The target is a MarR family transcriptional regulator from Pseudomonadota.

Target sequence: MPNEKRDLSDETVTAWARLVRISQAVLSKVEADLKAADLPPLSWYDALLELERARPDGLRPYQLQERMLLAQYNMSRLTDRLAKAGYIEREDCSDDGRGQILKIDSAGRGLLQRMWPVYRKAIAAHFAEKLDTDETAALSRMLIKLR

Starting antibody Fv, numbered sequentially along each chain: VH: EVQLQQSGPELVKPGASVKMSCKASGYNFTFIRTHWVKQKPGQGLEWIGYIIAFDDGTKYNEKFKGKATLTSDKSSSTAYMELSSLTSEDSAVYYCARGNPFDYWGQGTLVTVSA VL: DIVMTQSPATLSVTPGDRVSLSCRASQSVDDFLHWYRQKSHESPRLLIKYATKLESGIPSRFSGSGSGSDFTLSINSVEPEDVGVYYCQNSLGGRFTFGSGTKLEIK

The predicted pose of the binder on its target:
Amino acid sequence: MPNEKRDLSDETVTAWARLVRISQAVLSKVEADLKAADLPPLSWYDALLELERARPDGLRPYQLQERMLLAQYNMSRLTDRLAKAGYIEREDCSDDGRGQILKIDSAGRGLLQRMWPVYRKAIAAHFAEKLDTDETAALSRMLIKLR
Amino acid sequence: EVQLQQSGPELVKPGASVKMSCKASGYNFTFIRTHWVKQKPGQGLEWIGYIIAFDDGTKYNEKFKGKATLTSDKSSSTAYMELSSLTSEDSAVYYCARGNPFDYWGQGTLVTVSA
Amino acid sequence: DIVMTQSPATLSVTPGDRVSLSCRASQSVDDFLHWYRQKSHESPRLLIKYATKLESGIPSRFSGSGSGSDFTLSINSVEPEDVGVYYCQNSLGGRFTFGSGTKLEIK
Repeated sequence: MPNEKRDLSDETVTAWARLVRISQAVLSKVEADLKAADLPPLSWYDALLELERARPDGLRPYQLQERMLLAQYNMSRLTDRLAKAGYIEREDCSDDGRGQILKIDSAGRGLLQRMWPVYRKAIAAHFAEKLDTDETAALSRMLIKLR
Repeated sequence: EVQLQQSGPELVKPGASVKMSCKASGYNFTFIRTHWVKQKPGQGLEWIGYIIAFDDGTKYNEKFKGKATLTSDKSSSTAYMELSSLTSEDSAVYYCARGNPFDYWGQGTLVTVSA
Repeated sequence: DIVMTQSPATLSVTPGDRVSLSCRASQSVDDFLHWYRQKSHESPRLLIKYATKLESGIPSRFSGSGSGSDFTLSINSVEPEDVGVYYCQNSLGGRFTFGSGTKLEIK
């Protein structure tokens, strides 16, 4: 067997490809369900939920980015859009004079409540209902090894 | 069907207060902003503020701070606006509206301040 | 404060005309700009949201264009029922300012 430590098995390559393709496909279906309900993108829900959890103190943009489910390459654009839509407030940080503290507005908290029923149904239809309880638990255990 | 039903016309004296109502039906009032808008006779629209019943959060146009007070009652799906220290400048039709942008409007409440 | 300037103040037209109503913001509002029509003795009605999106139930003869600080509402063939006052509104930052309105009249 020539140097098998350097080669990836067919099973490994298949599992990797499925992880990438299926995660993207499921997220795309969730986004489509939100759009069909005339609701904002999932990234708005993700950001607002983390800011809700950080009440009343709020978060700096880098803290928000670290906590979010969805990766964001342009936090500035996301937070700017949320503020312009009236769902968050931005406060200057007096400690270092450079940063901002992001806080959820009451309107943003209302938006979370409106989005959740649609998002929950999408998670059920495109993810949770595809797996039984044992499979869900096993998947969770396997994914945590990849962190 | 989404509806916003406002209270009837008010004839009031200068210096008094008036409280008007906006009853919502056909949607989840608790989580959607209710706005108030002033329109003086023959004039344009002026945003007063909003309330969201979920946590009683309010936002006011600075011009109306101290003049208008917004409250709500979740159990009756009703928003309220109280105008204080009335003058003739407060004579107007007052609308409630929901959302962002304002996709549904009440029929308006006429307030006449008369000496 | 963001000032919304509408022009013209009054526009008299013949049914079938194409018309354009102007709305200018004193600073950029991106696409947080909405259009309403108020018929005589009625509440305002939403026509266009976010500069260009037609509200459900509004006839396709209505359209919106622009972004930033210059916006246009167009009616490609005016009908007698379109008489009323048209208002633009910015919603930037969860605060709201209406323009002064354009009155549309027939003949």

All structures and shifts in binding described here are computational predictions, not measurements.

The first trial changes both heavy (H:) and light (L:) chains, H:I52->Y + L:G93->Q, and ranks far lower than the start. Originally H:I52 rests against the target's S106, and L:G93 makes a backbone-to-backbone hydrogen bond with target K84. The variant has no reliable predicted pose. Tyrosine may be too bulky at H:52, but neither change can be blamed alone, and the starting design remains the current lead.

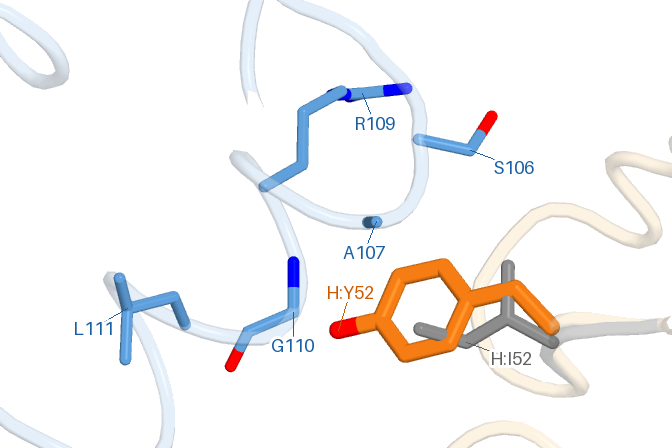
H:I52->Y is overlaid on the earlier pose near target S106, A107 and G110, with the old side chain gray, the new one orange and the target blue. In every panel, a dashed line is a polar contact in that particular model; the text follows the consensus of the predictions, so the two can differ.

Trial 2, H:D55->E, ranks lower. The aspartate hydrogen-bonds to target S106 and forms a salt bridge with target R109. Glutamate keeps the bridge and touches both residues, but loses the hydrogen bond. Contacts from H:R33, H:Y50 and H:K59 to target A107, D105 and E89, respectively, also disappear. The charge is unchanged, so the extra methylene probably nudges the heavy chain out of register.

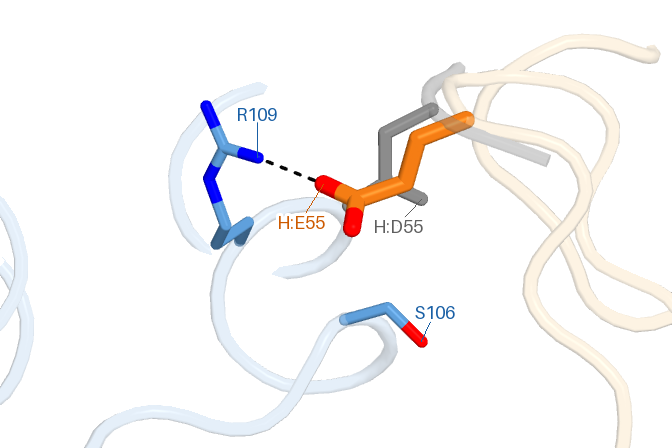
H:D55->E is shown beside target S106 and R109.

With L:D30->Q, trial 3 ranks far lower. L:D30 lies against target K84 and pairs with its charge, while also sitting near the acidic target D80. A neutral amide would remove both attraction and repulsion. The variant cannot be placed with confidence, which suggests that the salt bridge matters more.

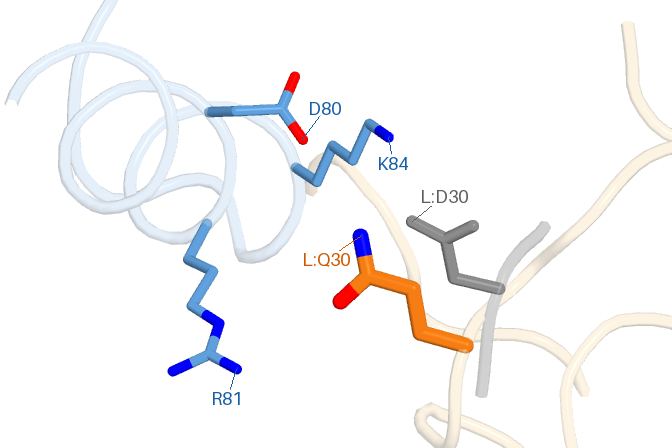
L:D30->Q is shown with target D80, R81 and K84.

Trial 4 combines H:F54->W + L:D30->S and also ranks much lower. H:F54 lies against target R109 and Q113, whose long side chains offer methylene groups for a ring to cover. No dependable pose emerges. The indole may fit poorly, though losing the acid at L:30 again could be enough.

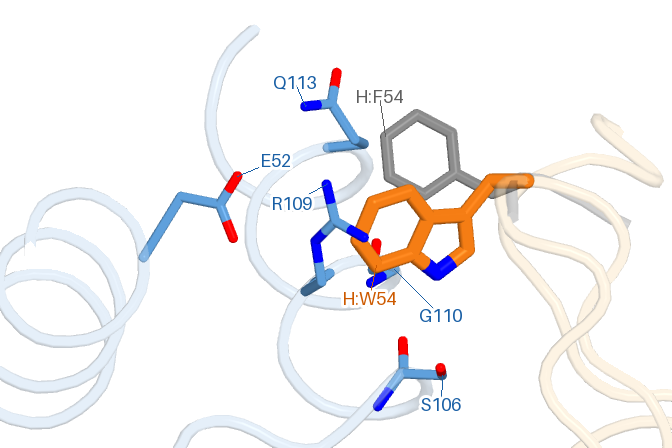
H:F54->W is superimposed on the earlier pose near target R109, G110 and Q113.

H:I32->K, in trial 5, ranks far lower than the current lead. Isoleucine makes a packing contact with target R114, so lysine would put a positive charge beside an arginine. Repulsion is a plausible cause, although the new complex is too uncertain to show it.

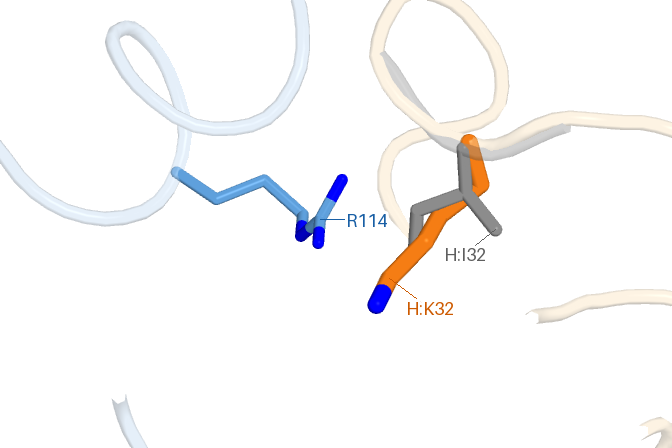
H:I32->K is laid onto the earlier pose next to target R114.

Trial 6 makes the single change L:G93->D, and the design ranks much lower, with no trustworthy placement. Glycine's hydrogen bond to target K84 uses only backbone, which aspartate could in principle supply too. Perhaps a short, charged side chain is costly to shield from water here.

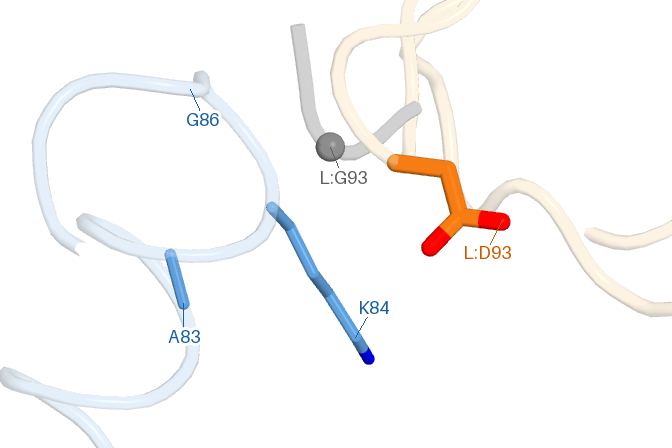
L:G93->D is overlaid on the earlier pose beside target A83, K84 and G86.

In trial 7, L:S91->N + L:G93->Y ranks higher. L:Y93 keeps the backbone hydrogen bond to target K84 and adds packing against target A83 and K84, surface that glycine has no side chain to cover. L:N91, like the serine before it, only grazes target K84. The contacts point toward the tyrosine, but the two changes are not tested separately. Both are carried forward in the current lead.

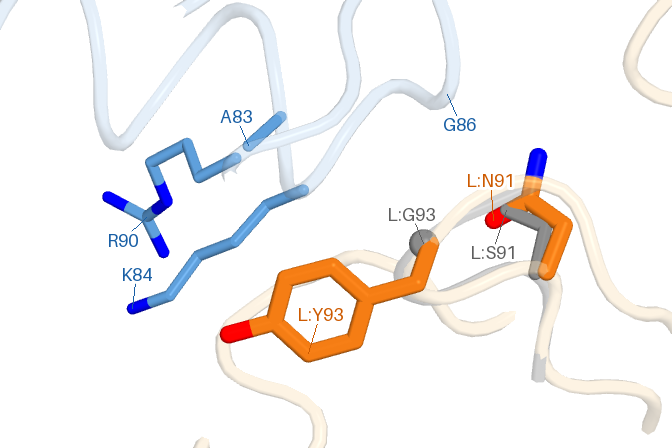
L:S91->N + L:G93->Y is shown with target A83, K84, G86 and R90.

Trial 8, H:R33->K + L:Y93->W, ranks far lower than this new lead. Locally little changes: lysine still touches target A107, and tryptophan reproduces the tyrosine's contacts. Elsewhere, H:F31 loses its packing and backbone hydrogen bond with target R114, and H:Y50 loses its hydrogen bond to target D105. Either substitution might shift how the whole Fv sits, conservative as each looks.

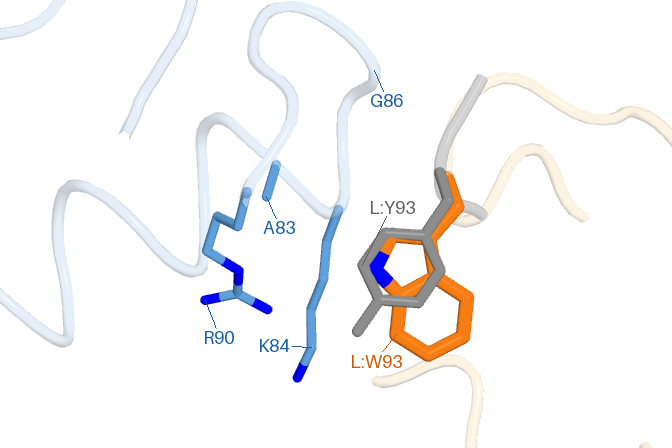
L:Y93->W is shown near target A83, K84, G86 and R90.

L:F32->P leaves trial 9 ranking much lower. In the current lead, L:F32 lies across target R81, K84 and A85. Proline removes that broad aromatic face and constrains the loop backbone, and either effect could explain why no convincing complex is predicted.

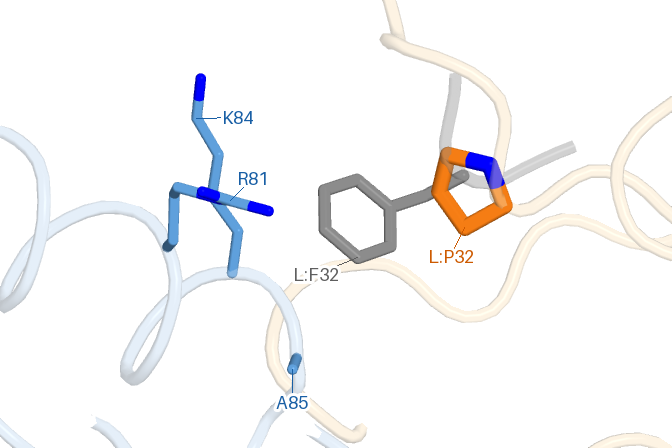
L:F32->P is shown with target R81, K84 and A85.

Trial 10 introduces L:Y93->I + L:G94->K and ranks far lower. Isoleucine retains the contacts with target K84 but no longer reaches target A83. Where L:G94 merely brushes the surface, lysine meets target G86 and forms salt bridges with target E89 and D105. Meanwhile H:Y50 loses its hydrogen bond to target D105, and H:D55 its bridge to target R109. The new charge pairs apparently fail to make up for the contacts lost.

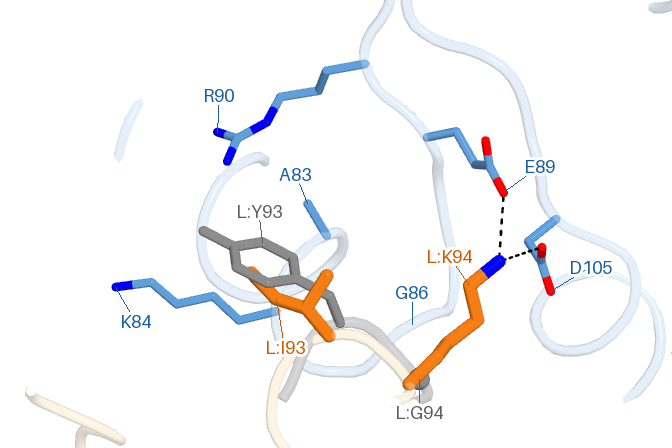
L:Y93->I + L:G94->K is shown among target A83, K84, G86, E89 and D105.

For L:F32->I + L:N91->D, trial 11, the ranking is much lower and the pose unresolved. Isoleucine probably covers target R81, K84 and A85 less well than a flat ring does. The new acid at L:91, a position that had scarcely touched the target, may contribute too.

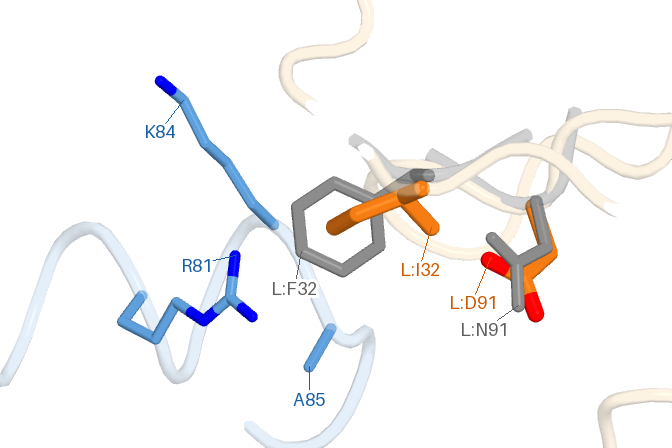
L:F32->I + L:N91->D is superimposed on the earlier pose by target R81, K84 and A85.

Trial 12, L:Y93->I + L:G94->A, likewise ranks far lower. There is no reliable structure to inspect. As in trial 10, the ring against target A83 and K84 is removed together with a flexible glycine, so either loss could be responsible.

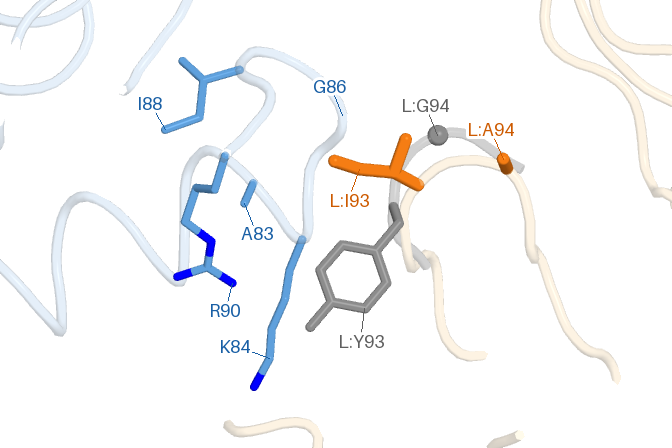
L:Y93->I + L:G94->A is shown near target A83, K84 and G86.

Pairing H:F31->Q + H:D55->I in trial 13 gives a design that ranks much lower. H:F31 covers target G110, Q113 and R114 along a helix, and glutamine is a more polar, flexible substitute. Isoleucine can make neither of H:D55's polar bonds to target S106 and R109. Both losses could matter, but the variant's placement is too doubtful to say.

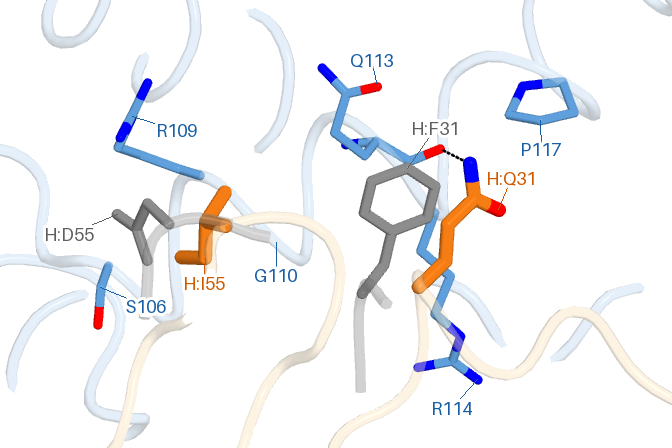
H:F31->Q + H:D55->I is shown with target S106, R109, G110, Q113 and R114.

Trial 14, L:S28->P, ranks about level with the current lead. Neither residue makes a consistent contact with the target, which probably explains why proline is tolerated here. The change is not kept.

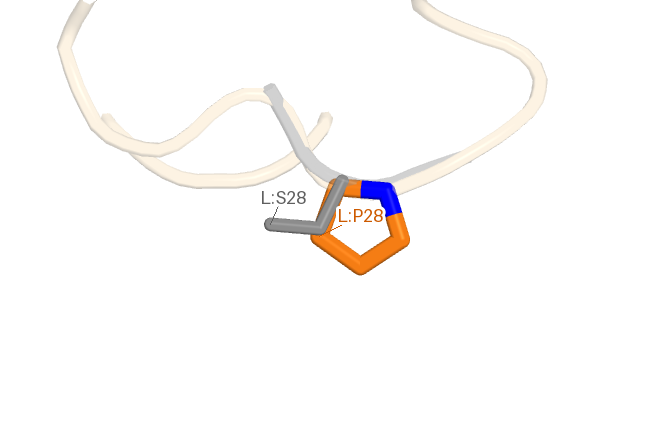
L:S28->P is shown with no target residue close enough to draw.

With H:I52->V, trial 15 ranks higher and becomes the current lead. Isoleucine touches target S106, whereas valine, one carbon smaller, touches both S106 and A107. The shorter branched side chain may let the loop settle closer to the target helix, a reading consistent with the outcome for bulky tyrosine in trial 1.

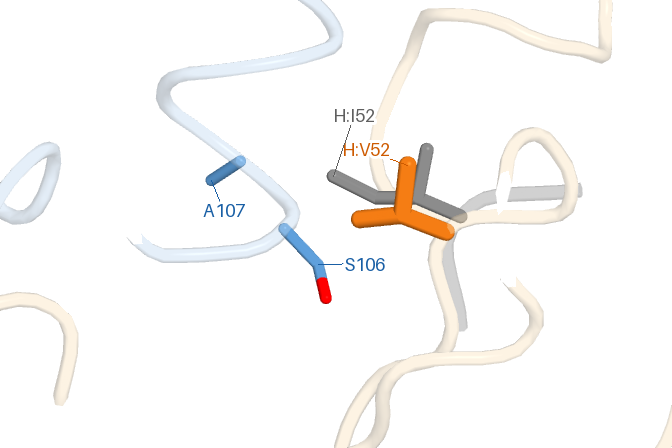
H:I52->V is shown beside target S106 and A107.

The best design therefore carries H:I52->V + L:S91->N + L:G93->Y. It ranks far higher than the start, and its interface is predicted with confidence.

Final sequence: VH: EVQLQQSGPELVKPGASVKMSCKASGYNFTFIRTHWVKQKPGQGLEWIGYIVAFDDGTKYNEKFKGKATLTSDKSSSTAYMELSSLTSEDSAVYYCARGNPFDYWGQGTLVTVSA VL: DIVMTQSPATLSVTPGDRVSLSCRASQSVDDFLHWYRQKSHESPRLLIKYATKLESGIPSRFSGSGSGSDFTLSINSVEPEDVGVYYCQNNLYGRFTFGSGTKLEIK

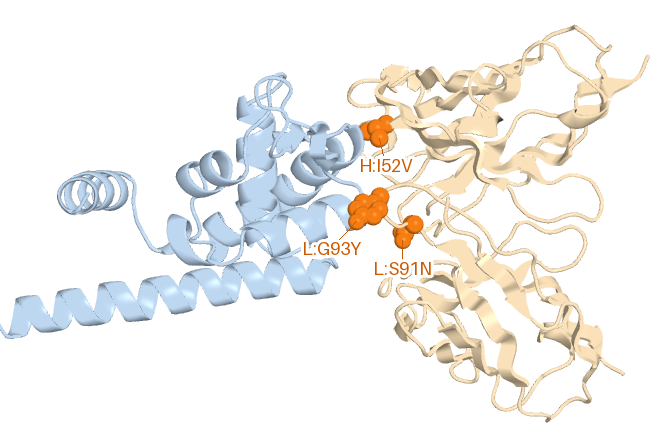
The whole final complex shows the target in pale blue, the binder in pale orange and the side chains that differ from the start as orange spheres.

The predictions favor a binder that holds two patches of this target. Around target A83, K84 and A85, the light chain supplies an acid at L:30, an aromatic ring at L:32, leucine at L:92 and a tyrosine at L:93 that combines packing with a backbone hydrogen bond. That tyrosine is favored in company with L:N91 and L:G94. Nearby, H:N100 and H:R33 hydrogen-bond to the backbone of target A85 and G86, respectively.

Along the target helix from S106 to R114, the predictions favor hydrophobic cover from H:F31, H:I32 and H:F54, a compact valine at H:52, and an aspartate at H:55 short enough to engage both target S106 and R109. H:K59 adds a salt bridge to target E89.

For predicted binding, avoid neutralizing L:D30, removing the ring at L:32, lengthening H:D55, or putting a positive charge at H:32 or an acid at L:93. Judge any new contact against the whole interface, since added salt bridges in one place can come with lost bonds in another.